# Side-chain changes in a nanobody directed at a SpoVT-AbrB domain-containing protein

The starting design was a 124-residue nanobody (VHH) modelled against a bacterial SpoVT-AbrB domain-containing protein. All structures were computed, and every binding outcome was inferred from them without any measurement.

Target sequence: MPQMTKGGKYIFGWSKIKKDGKLSLPTMVIKEYKLEKEKYIYIVSGSKQTGGFCVMPESLLSDSKLNSILVRNKCLAERSLKEGELILYKGRMYGWLSLNGTNVNIPQSLMDSLGVNIGDKLLAIRSSNIAFTMGFRGSLIDKANNFTGKIETF

Starting design: QVQLQESGGGLVQAGGSLRLSCTTSGFLSGDYVNSWFRQAPGEEREFVGAIPTRTNLTDYADSVKGRFTISRDNAKNTFYLQMNSLKTEDTAVYYCAKRKLRGDPDDEPVPDYWGQGTQVTVSS

Computed backbone of the complex, before any changes:
């Protein structure tokens, strides 16, 4: 897969889950979503069957129409939930993670709920102006795994 | 082929309790969020509560928090709504629903499957 696909999906690269759950985000994700100054990200979790999660930087979420997620859920807004702990809101599972430079640490509890392990690769995909996906299973992930060219791994 | 069937509706006095059940028949693959909705006469259908198939996380509308409890029994392909301290304003047709669990924040929260509805009437 090149960094772009037909149909408008842009692929930023792979991120490999390293020891202690460390996940380094692709450089183009950091640039496009302006993550250099973000301390926290919000996530929409998938399940064991999908394995991935969607990421919303705190500042972009706060400035968007989806700010209602934070207004209605003080535990997310104040981060009084444990890092990686999830709540259910309007049929989606939300949580938060700390961002340290280009790195996110995925707690073991979240890895267990997603069915992912150290050494697995997640594909970074543009989802919207405020969100990108770290995908594990699906047709685009299958195409990326079978691509004969080079997709950078971080 | 996939059908959701509610049961347990009826007439109950204010302050009373009622338990609704929703049973799924047919094959469903993947992870779902089980939900209850209700619709009072002349009003739009509104969300009541939800529970995913694989976690014990729950979500409730403000109007029912502390009075209603959603639960599930995956072995029976059934989920429940326990309604306590019922009020006349809880009178509605109650629908169970299932929506495929997605990790995309831009998804519309529209259920994929609906039951036929069961009437709950709370008398004063």
């Amino acid at each position: 897969m090149p960094q772009m696909t037909k149909g408008g999906k842009y692929i930023f690269g792979w991120s490999k889950i390293k020891k202690d759950g460390k996940l380094s985000l692709p450089t183009m994700v950091i640039k496009e979503y302006k993550l250099e100054k973000e301390k926290y990200i919000y996530i929409v979790s998938g399940s064991k069957q999908t394995g991935g999660f969607c990421v919303m930087p705190e500042s972009l979420l706060s400035d968007s129409k989806l700010n209602s997620i934070l207004v209605r859920n003080k535990c997310l807004a104040e981060r009084s939930l444990k890092e990686g702990e999830l709540i259910l809101y309007k049929g989606r599972m939300y949580g938060w993670l700390s961002l340290n430079g280009t790195n996110v640490n995925i707690p073991q509890s979240l890895m267990d709920s997603l069915g992912v392990n150290i050494g697995d690769k997640l594909l970074a995909i543009r989802s919207s102006n405020i969100a990108f996906t770290m995908g594990f299973r699906g047709s685009l992930i299958d195409k990326a795994n079978n691509f004969t060219g080079k997709i950078e791994t971080f | 082929q996939v059908q959701l069937q509610e049961s347990g509706g009826g007439l109950v006095q204010a302050g009373g309790s009622l338990r609704l059940s929703c049973t799924t028949s047919g094959f469903l693959s993947g992870d779902y969020v089980n939900s209850w909705f209700r619709q009072a006469p002349g009003e739009e259908r509104e969300f009541v509560g939800a529970i995913p198939t694989r976690t014990n996380l729950t979500d409730y509308a403000d109007s029912v928090k502390g009075r209603f409890t959603i639960s599930r029994d995956n072995a029976k392909n059934t989920f429940y709504l326990q309604m306590n301290s019922l009020k006349t304003e809880d009178t509605a047709v109650y629908y169970c629903a299932k929506r495929k669990l997605r990790g995309d924040p831009d998804d519309e929260p529209v259920p994929d499957y609906w039951g036929q509805g069961t009437q709950v009437t709370v008398s004063s």

Residues are numbered sequentially along each chain, not by an antibody scheme. All three of the binder's complementarity-determining regions (CDRs) met the target. In CDR1, Asp31 hydrogen-bonded to target Ser47, and Val33 rested against target Gly91. In CDR2, Pro52, Leu57 and Asp59 covered target Leu86 to Tyr89 and Met93. In CDR3, Pro105 lay against target Val44, Cys54 and Met56, while the backbones of Asp104 and Asp107 hydrogen-bonded to target Arg92. Each round changed the working design, meaning the best obtained so far, and was compared with it.

1. With D106H/D107T in place, the target was predicted to be engaged better than by the starting design. In CDR3, Asp106 had only grazed target Leu66, Arg92 and Ser128, whereas His106 hydrogen-bonded to Ser128 and lay against both it and target Ile130. Thr107 kept the backbone hydrogen bond to target Arg92. An imidazole ring plausibly suited a site that was partly polar and partly aliphatic, but neither change was tested alone. Both entered the working design.

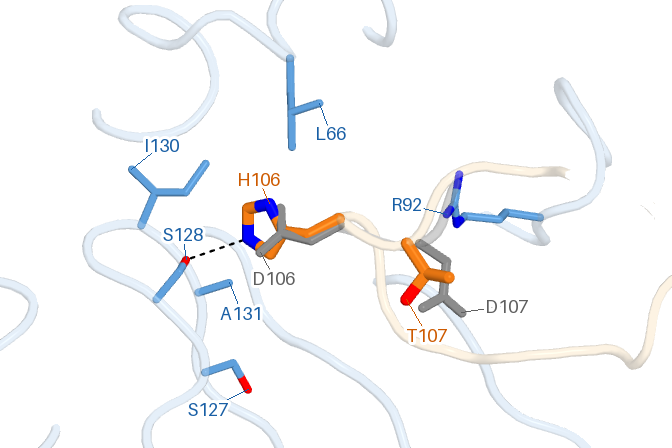
D106H/D107T, with old side chains in gray, new ones in orange, and target Leu66, Arg92, Ser127, Ser128, Ile130 and Ala131 in blue. Each close-up shows one of several predicted models, with close polar atoms joined by dashes; a bond that most other predictions lack is treated as absent in the text.

2. What R102S did to predicted binding was leave it about as it was. Arginine and serine at this CDR3 position both made only marginal contact with target Val44, Ser45 and Arg92, which suggested that the long cationic side chain contributed little. The working design kept Arg102.

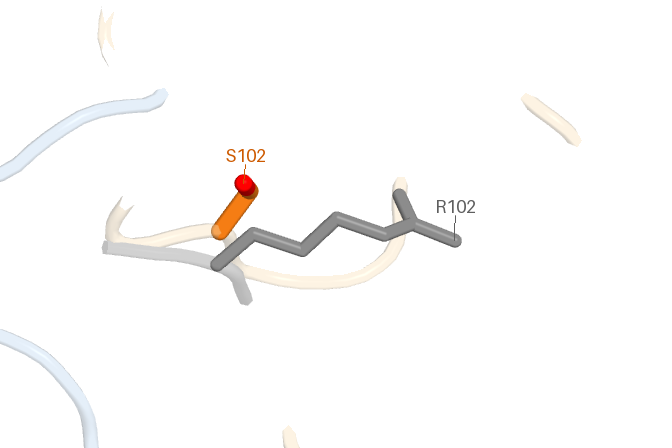
R102S in the binder, with no target residue near enough to be drawn.

3. The P105W variant's predicted affinity, compared with that of the working design, was far lower. Pro105 had fitted against the hydrophobic strand residues Val44, Cys54 and Met56 of the target, and the variant could not be placed reliably. The indole was probably too large for this site, and losing proline may also have loosened CDR3. The change was discarded.

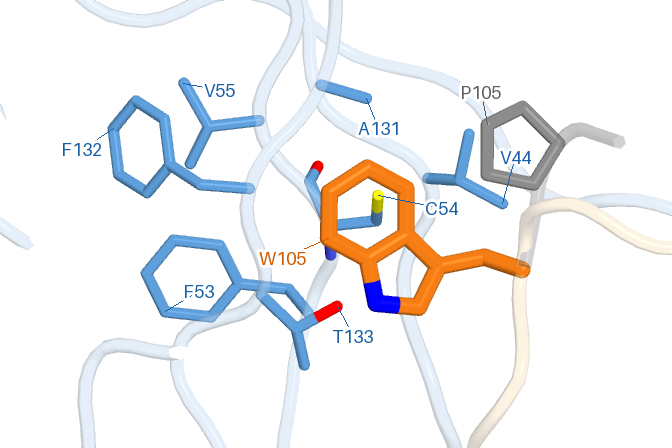
P105W laid onto the earlier design's pose, among target residues including Val44, Phe53, Cys54 and Thr133.

4. In this binder, D59S/P105V sharply reduced predicted binding. Asp59 in CDR2 had touched target Leu88 and hydrogen-bonded to the backbone of target Lys90, while Pro105 had occupied its hydrophobic patch. No dependable complex emerged for the variant. Serine may have been too short for that hydrogen bond, and valine, although nonpolar, lacks the ring that restrains the backbone. The loss could not be assigned to either change, and neither was kept.

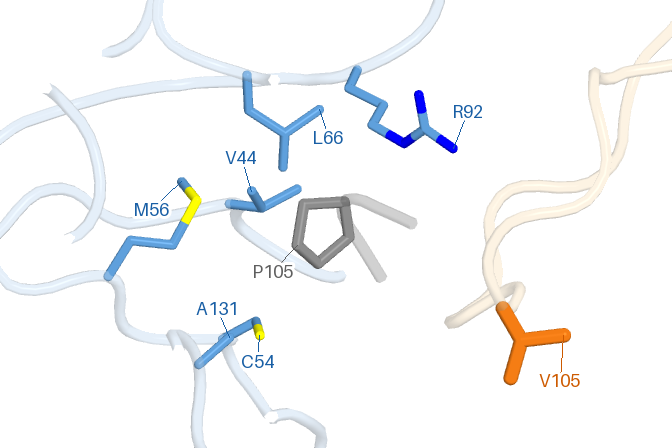
P105V laid onto the earlier design's pose, with target Val44, Cys54, Met56, Leu66, Arg92 and Ala131.

5. Per the model, binding after R102E moved steeply downward relative to the working design. Arg102 had only skimmed target Val44, Ser45 and Arg92, yet the glutamate variant had no convincing placement, so the contacts did not explain the result. Since serine had been tolerated, the added negative charge was a likelier cause than the loss of arginine, perhaps through repulsion within a loop that already carried Asp104. Arg102 stayed.

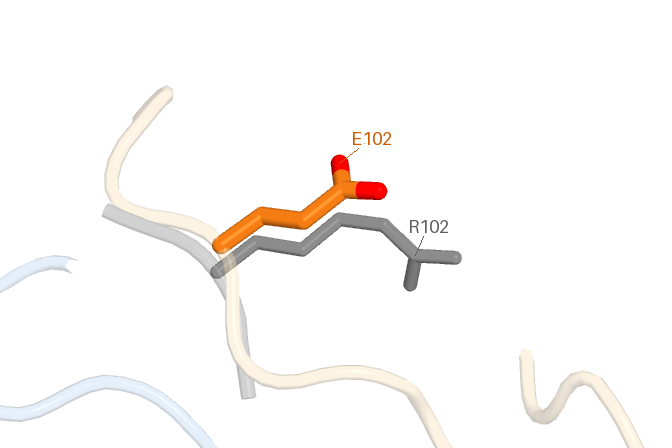
R102E in the binder, where no target residue lies close enough to appear.

6. Bearing the P105D substitution, the binder was predicted to bind the target less strongly. Asp105 gave up proline's contacts with target Val44, Cys54 and Met56 and instead met target Arg92 through a salt bridge and a backbone hydrogen bond. Neighbouring contacts shifted too: binder Gly103 gained a backbone hydrogen bond with target Cys54, while binder Asp104 lost its bond to Arg92. The new polar interactions apparently did not compensate for removing a compact, rigid residue from the hydrophobic patch. Pro105 was retained.

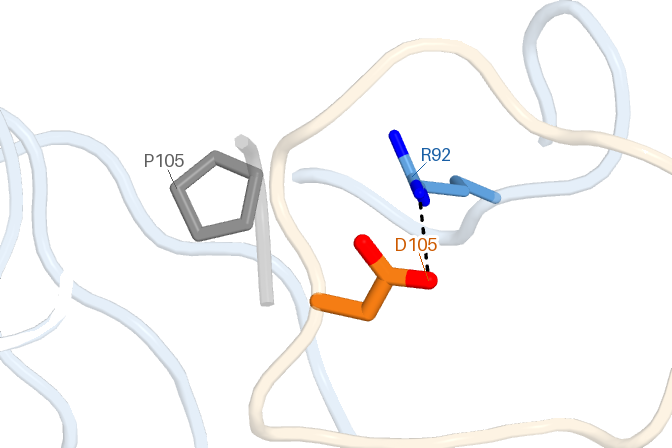
P105D beside target Arg92, with the old binder laid onto the new pose.

7. With R54F in place, the modelled binder engaged the target far better than the working design did. Arg54 in CDR2 had made no persistent contact, whereas Phe54 settled against target Ser47 and Met93. Binder Leu101 also gained contact with target Gly46. Aromatic rings associate favourably with methionine, and the phenylalanine probably buried a surface that a flexible, charged side chain had left exposed. R54F was carried forward.

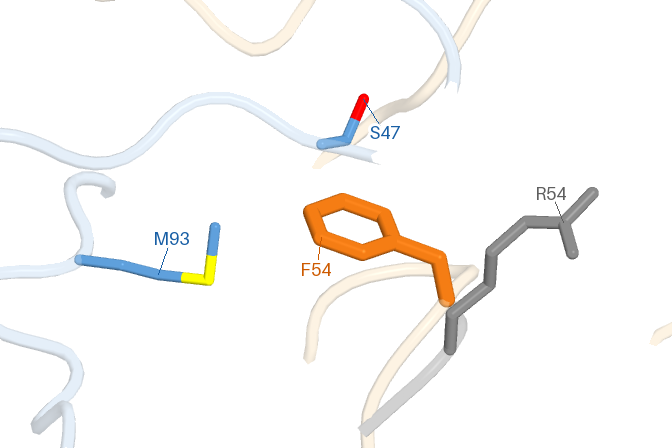
R54F with target Ser47 and Met93.

8. The computed effect of G103P was to leave binding essentially unchanged. Gly103 in CDR3 had scarcely reached target Val44 and Cys54, while Pro103 lay against target Val44 and Gly46. The added contact may have been too modest to matter, or offset by the constraint on the backbone. The change was not adopted.

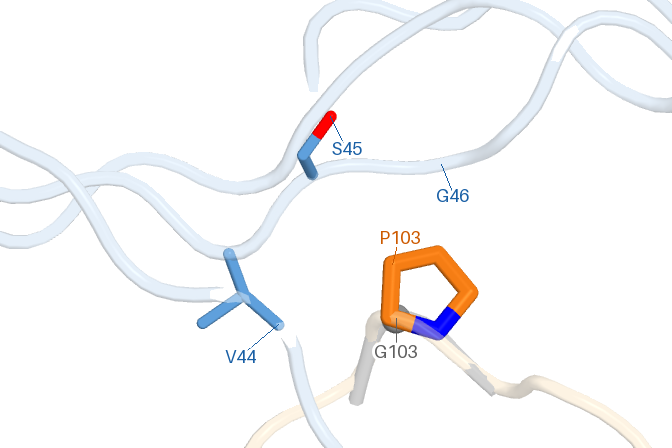
G103P with target Val44, Ser45 and Gly46.

9. For the S29F/T107G variant, expected affinity was lower than that of the working design. Ser29 in CDR1 had no stable contact, and Phe29 merely brushed target Gln49. Gly107 preserved the backbone hydrogen bond to target Arg92 but lacked the additional one made by the threonine side chain. Elsewhere, binder Asp31 lost its hydrogen bond to target Ser47, and binder Phe54 lost contact with target Ser47 and Met93. These losses seemingly outweighed new hydrogen bonds from binder Arg99 and His106, although the responsible change could not be identified. Both were dropped.

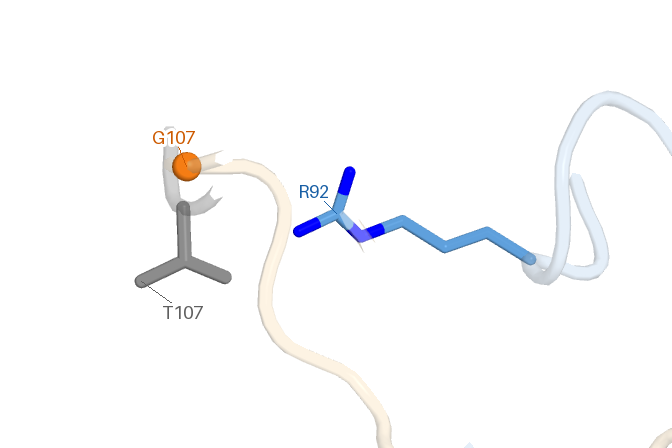
T107G with target Arg92.

10. In this binder, I51T/T58L reduced modelled binding. Both CDR2 positions were at the margin of contact with target Leu88, before and after, so the interface offered no explanation. The changes may have disturbed the way the nanobody supported its own loop. Ile51 and Thr58 remained.

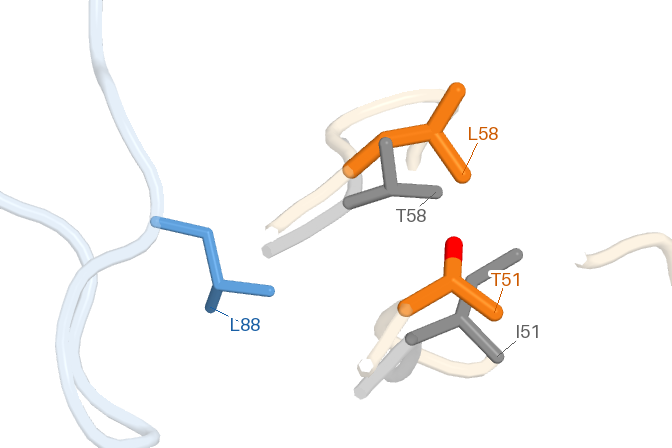
I51T/T58L with target Leu88.

11. According to the model, binding after V33Q fell far below that of the working design. Val33 in CDR1 had sat directly against target Gly91, and no trustworthy arrangement was found with glutamine. Because glycine has no side chain, the binder probably approached the target backbone closely here, leaving little room for a longer, polar residue. The change was rejected.

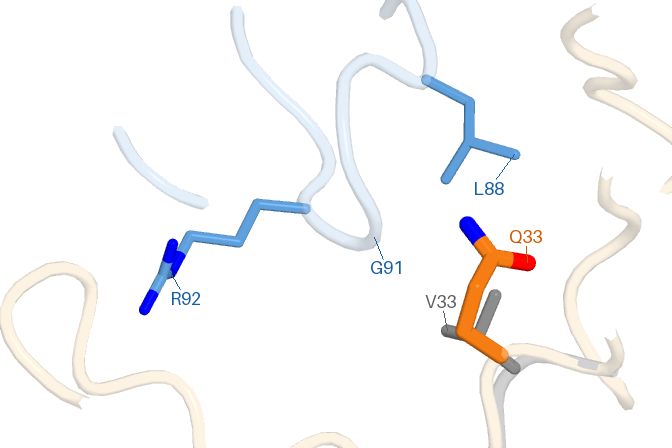
V33Q laid onto the earlier design's pose, with target Leu88, Gly91 and Arg92.

12. Bearing R102K, the binder was expected to bind with about the same strength. Lysine, like arginine, made only glancing contact with target Val44 and Arg92. Together with the serine and glutamate variants, this suggested a position that accepted neutral or positive side chains but not an acidic one. The working design was left as it stood.

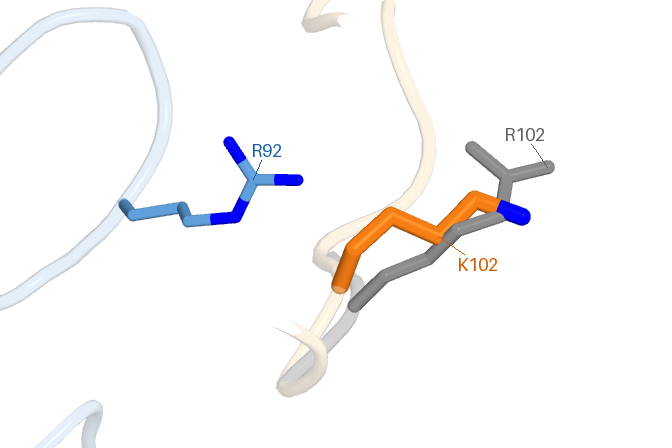
R102K with target Arg92.

13. With G103L in place, predicted engagement of the target was better than for the working design. Where glycine had hardly met target Val44 and Cys54, Leu103 nestled against target Val44, Ser45 and Phe53. Binder Asp31 also gained contact with target Gln49. Leucine reached the aromatic Phe53, as proline had not, and this wider hydrophobic coverage plausibly explained the difference between them. G103L joined the working design.

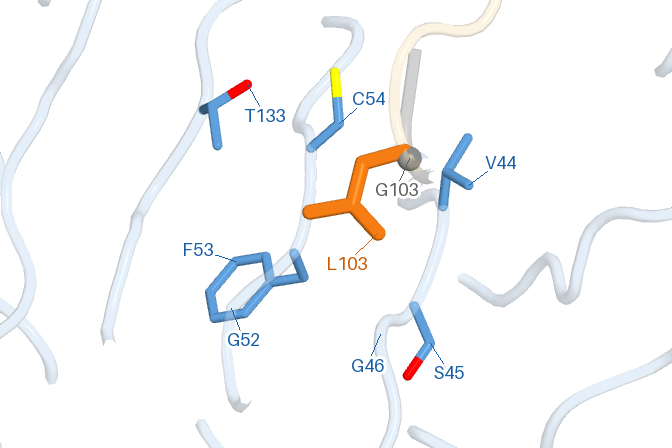
G103L among target residues including Val44, Ser45, Phe53 and Cys54.

14. What L101W/L103D did to computed binding was weaken it greatly. Leu101 in CDR3 had touched target Gly46, whereas Trp101 spread over target Leu88, Gly91, Arg92 and Met93. Asp103 kept contact with target Val44 but lost Ser45 and Phe53. Binder Thr107 also lost its side-chain hydrogen bond to Arg92, and binder Pro109 parted from target Lys90. A carboxylate on a hydrophobic surface, crowding by tryptophan, or both could have been responsible. Neither change was kept.

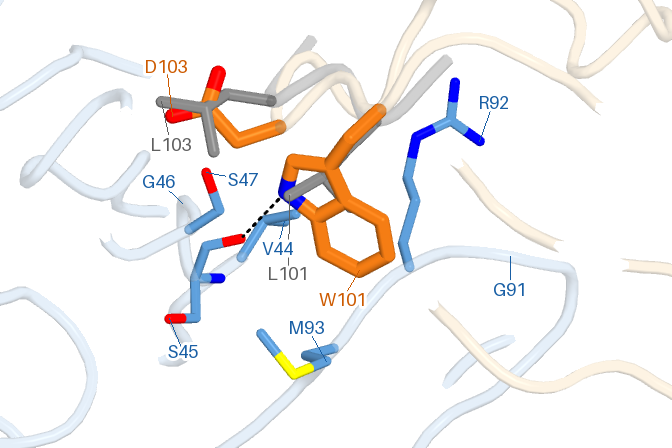
L101W/L103D with target Val44, Ser45, Gly46, Ser47, Gly91, Arg92 and Met93.

15. The V33D variant's modelled affinity was far lower than that of the working design. Valine had rested on target Gly91, and the aspartate variant could not be positioned with confidence. Aspartate is close to valine in size, so this result and that for glutamine pointed to polarity, beyond any effect of length, as the likely difficulty. Val33 was retained.

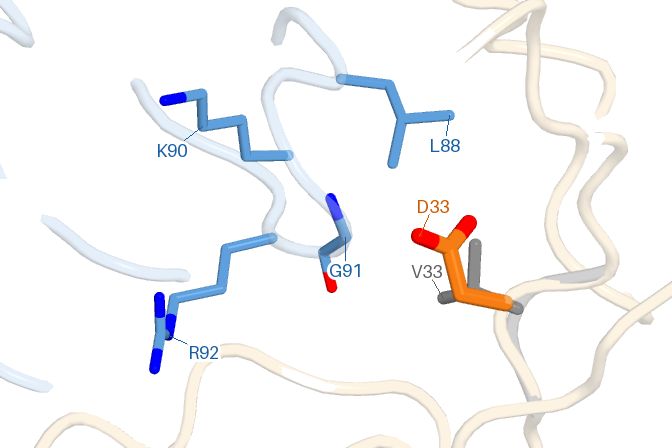
V33D laid onto the earlier design's pose, with target Leu88, Lys90, Gly91 and Arg92.

The best design overall was that of round 13, which carried R54F/G103L/D106H/D107T. It was predicted to bind far better than the starting design, and its interface was modelled with confidence.

Final design: QVQLQESGGGLVQAGGSLRLSCTTSGFLSGDYVNSWFRQAPGEEREFVGAIPTFTNLTDYADSVKGRFTISRDNAKNTFYLQMNSLKTEDTAVYYCAKRKLRLDPHTEPVPDYWGQGTQVTVSS

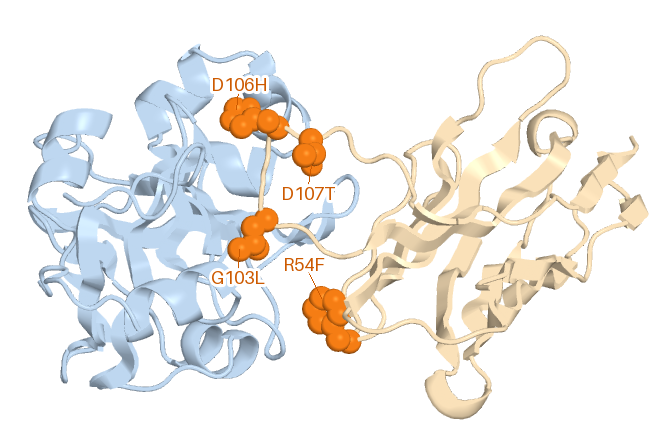
The whole final complex, with the target in pale blue, the binder in pale orange, and the R54F/G103L/D106H/D107T side chains as orange spheres.

Taken together, the predictions favoured well-fitted nonpolar side chains over the target's strands and adjoining loops. The clearest individual gains came from an aromatic ring at binder position 54, against target Ser47 and Met93, and from leucine at 103, against target Val44, Ser45 and Phe53. The predictions also favoured keeping the compact Pro105 against target Cys54, Met56 and Leu66, and the small, hydrophobic Val33 against target Gly91.

Hydrogen bonds surrounded this packing, linking binder Asp31 to target Ser47, Asp59 to the backbone of target Lys90, His106 to target Ser128, and Asp104 and Thr107 to target Arg92. Histidine and threonine at 106 and 107 were preferred, as a pair, to two aspartates. The predictions argued against polar or charged residues at binder position 33, an acidic residue at 102, and a bulky or acidic residue at 105, as well as tryptophan at 101 combined with aspartate at 103. New contacts, even a salt bridge, were not favoured where they came at the expense of the existing hydrophobic fit.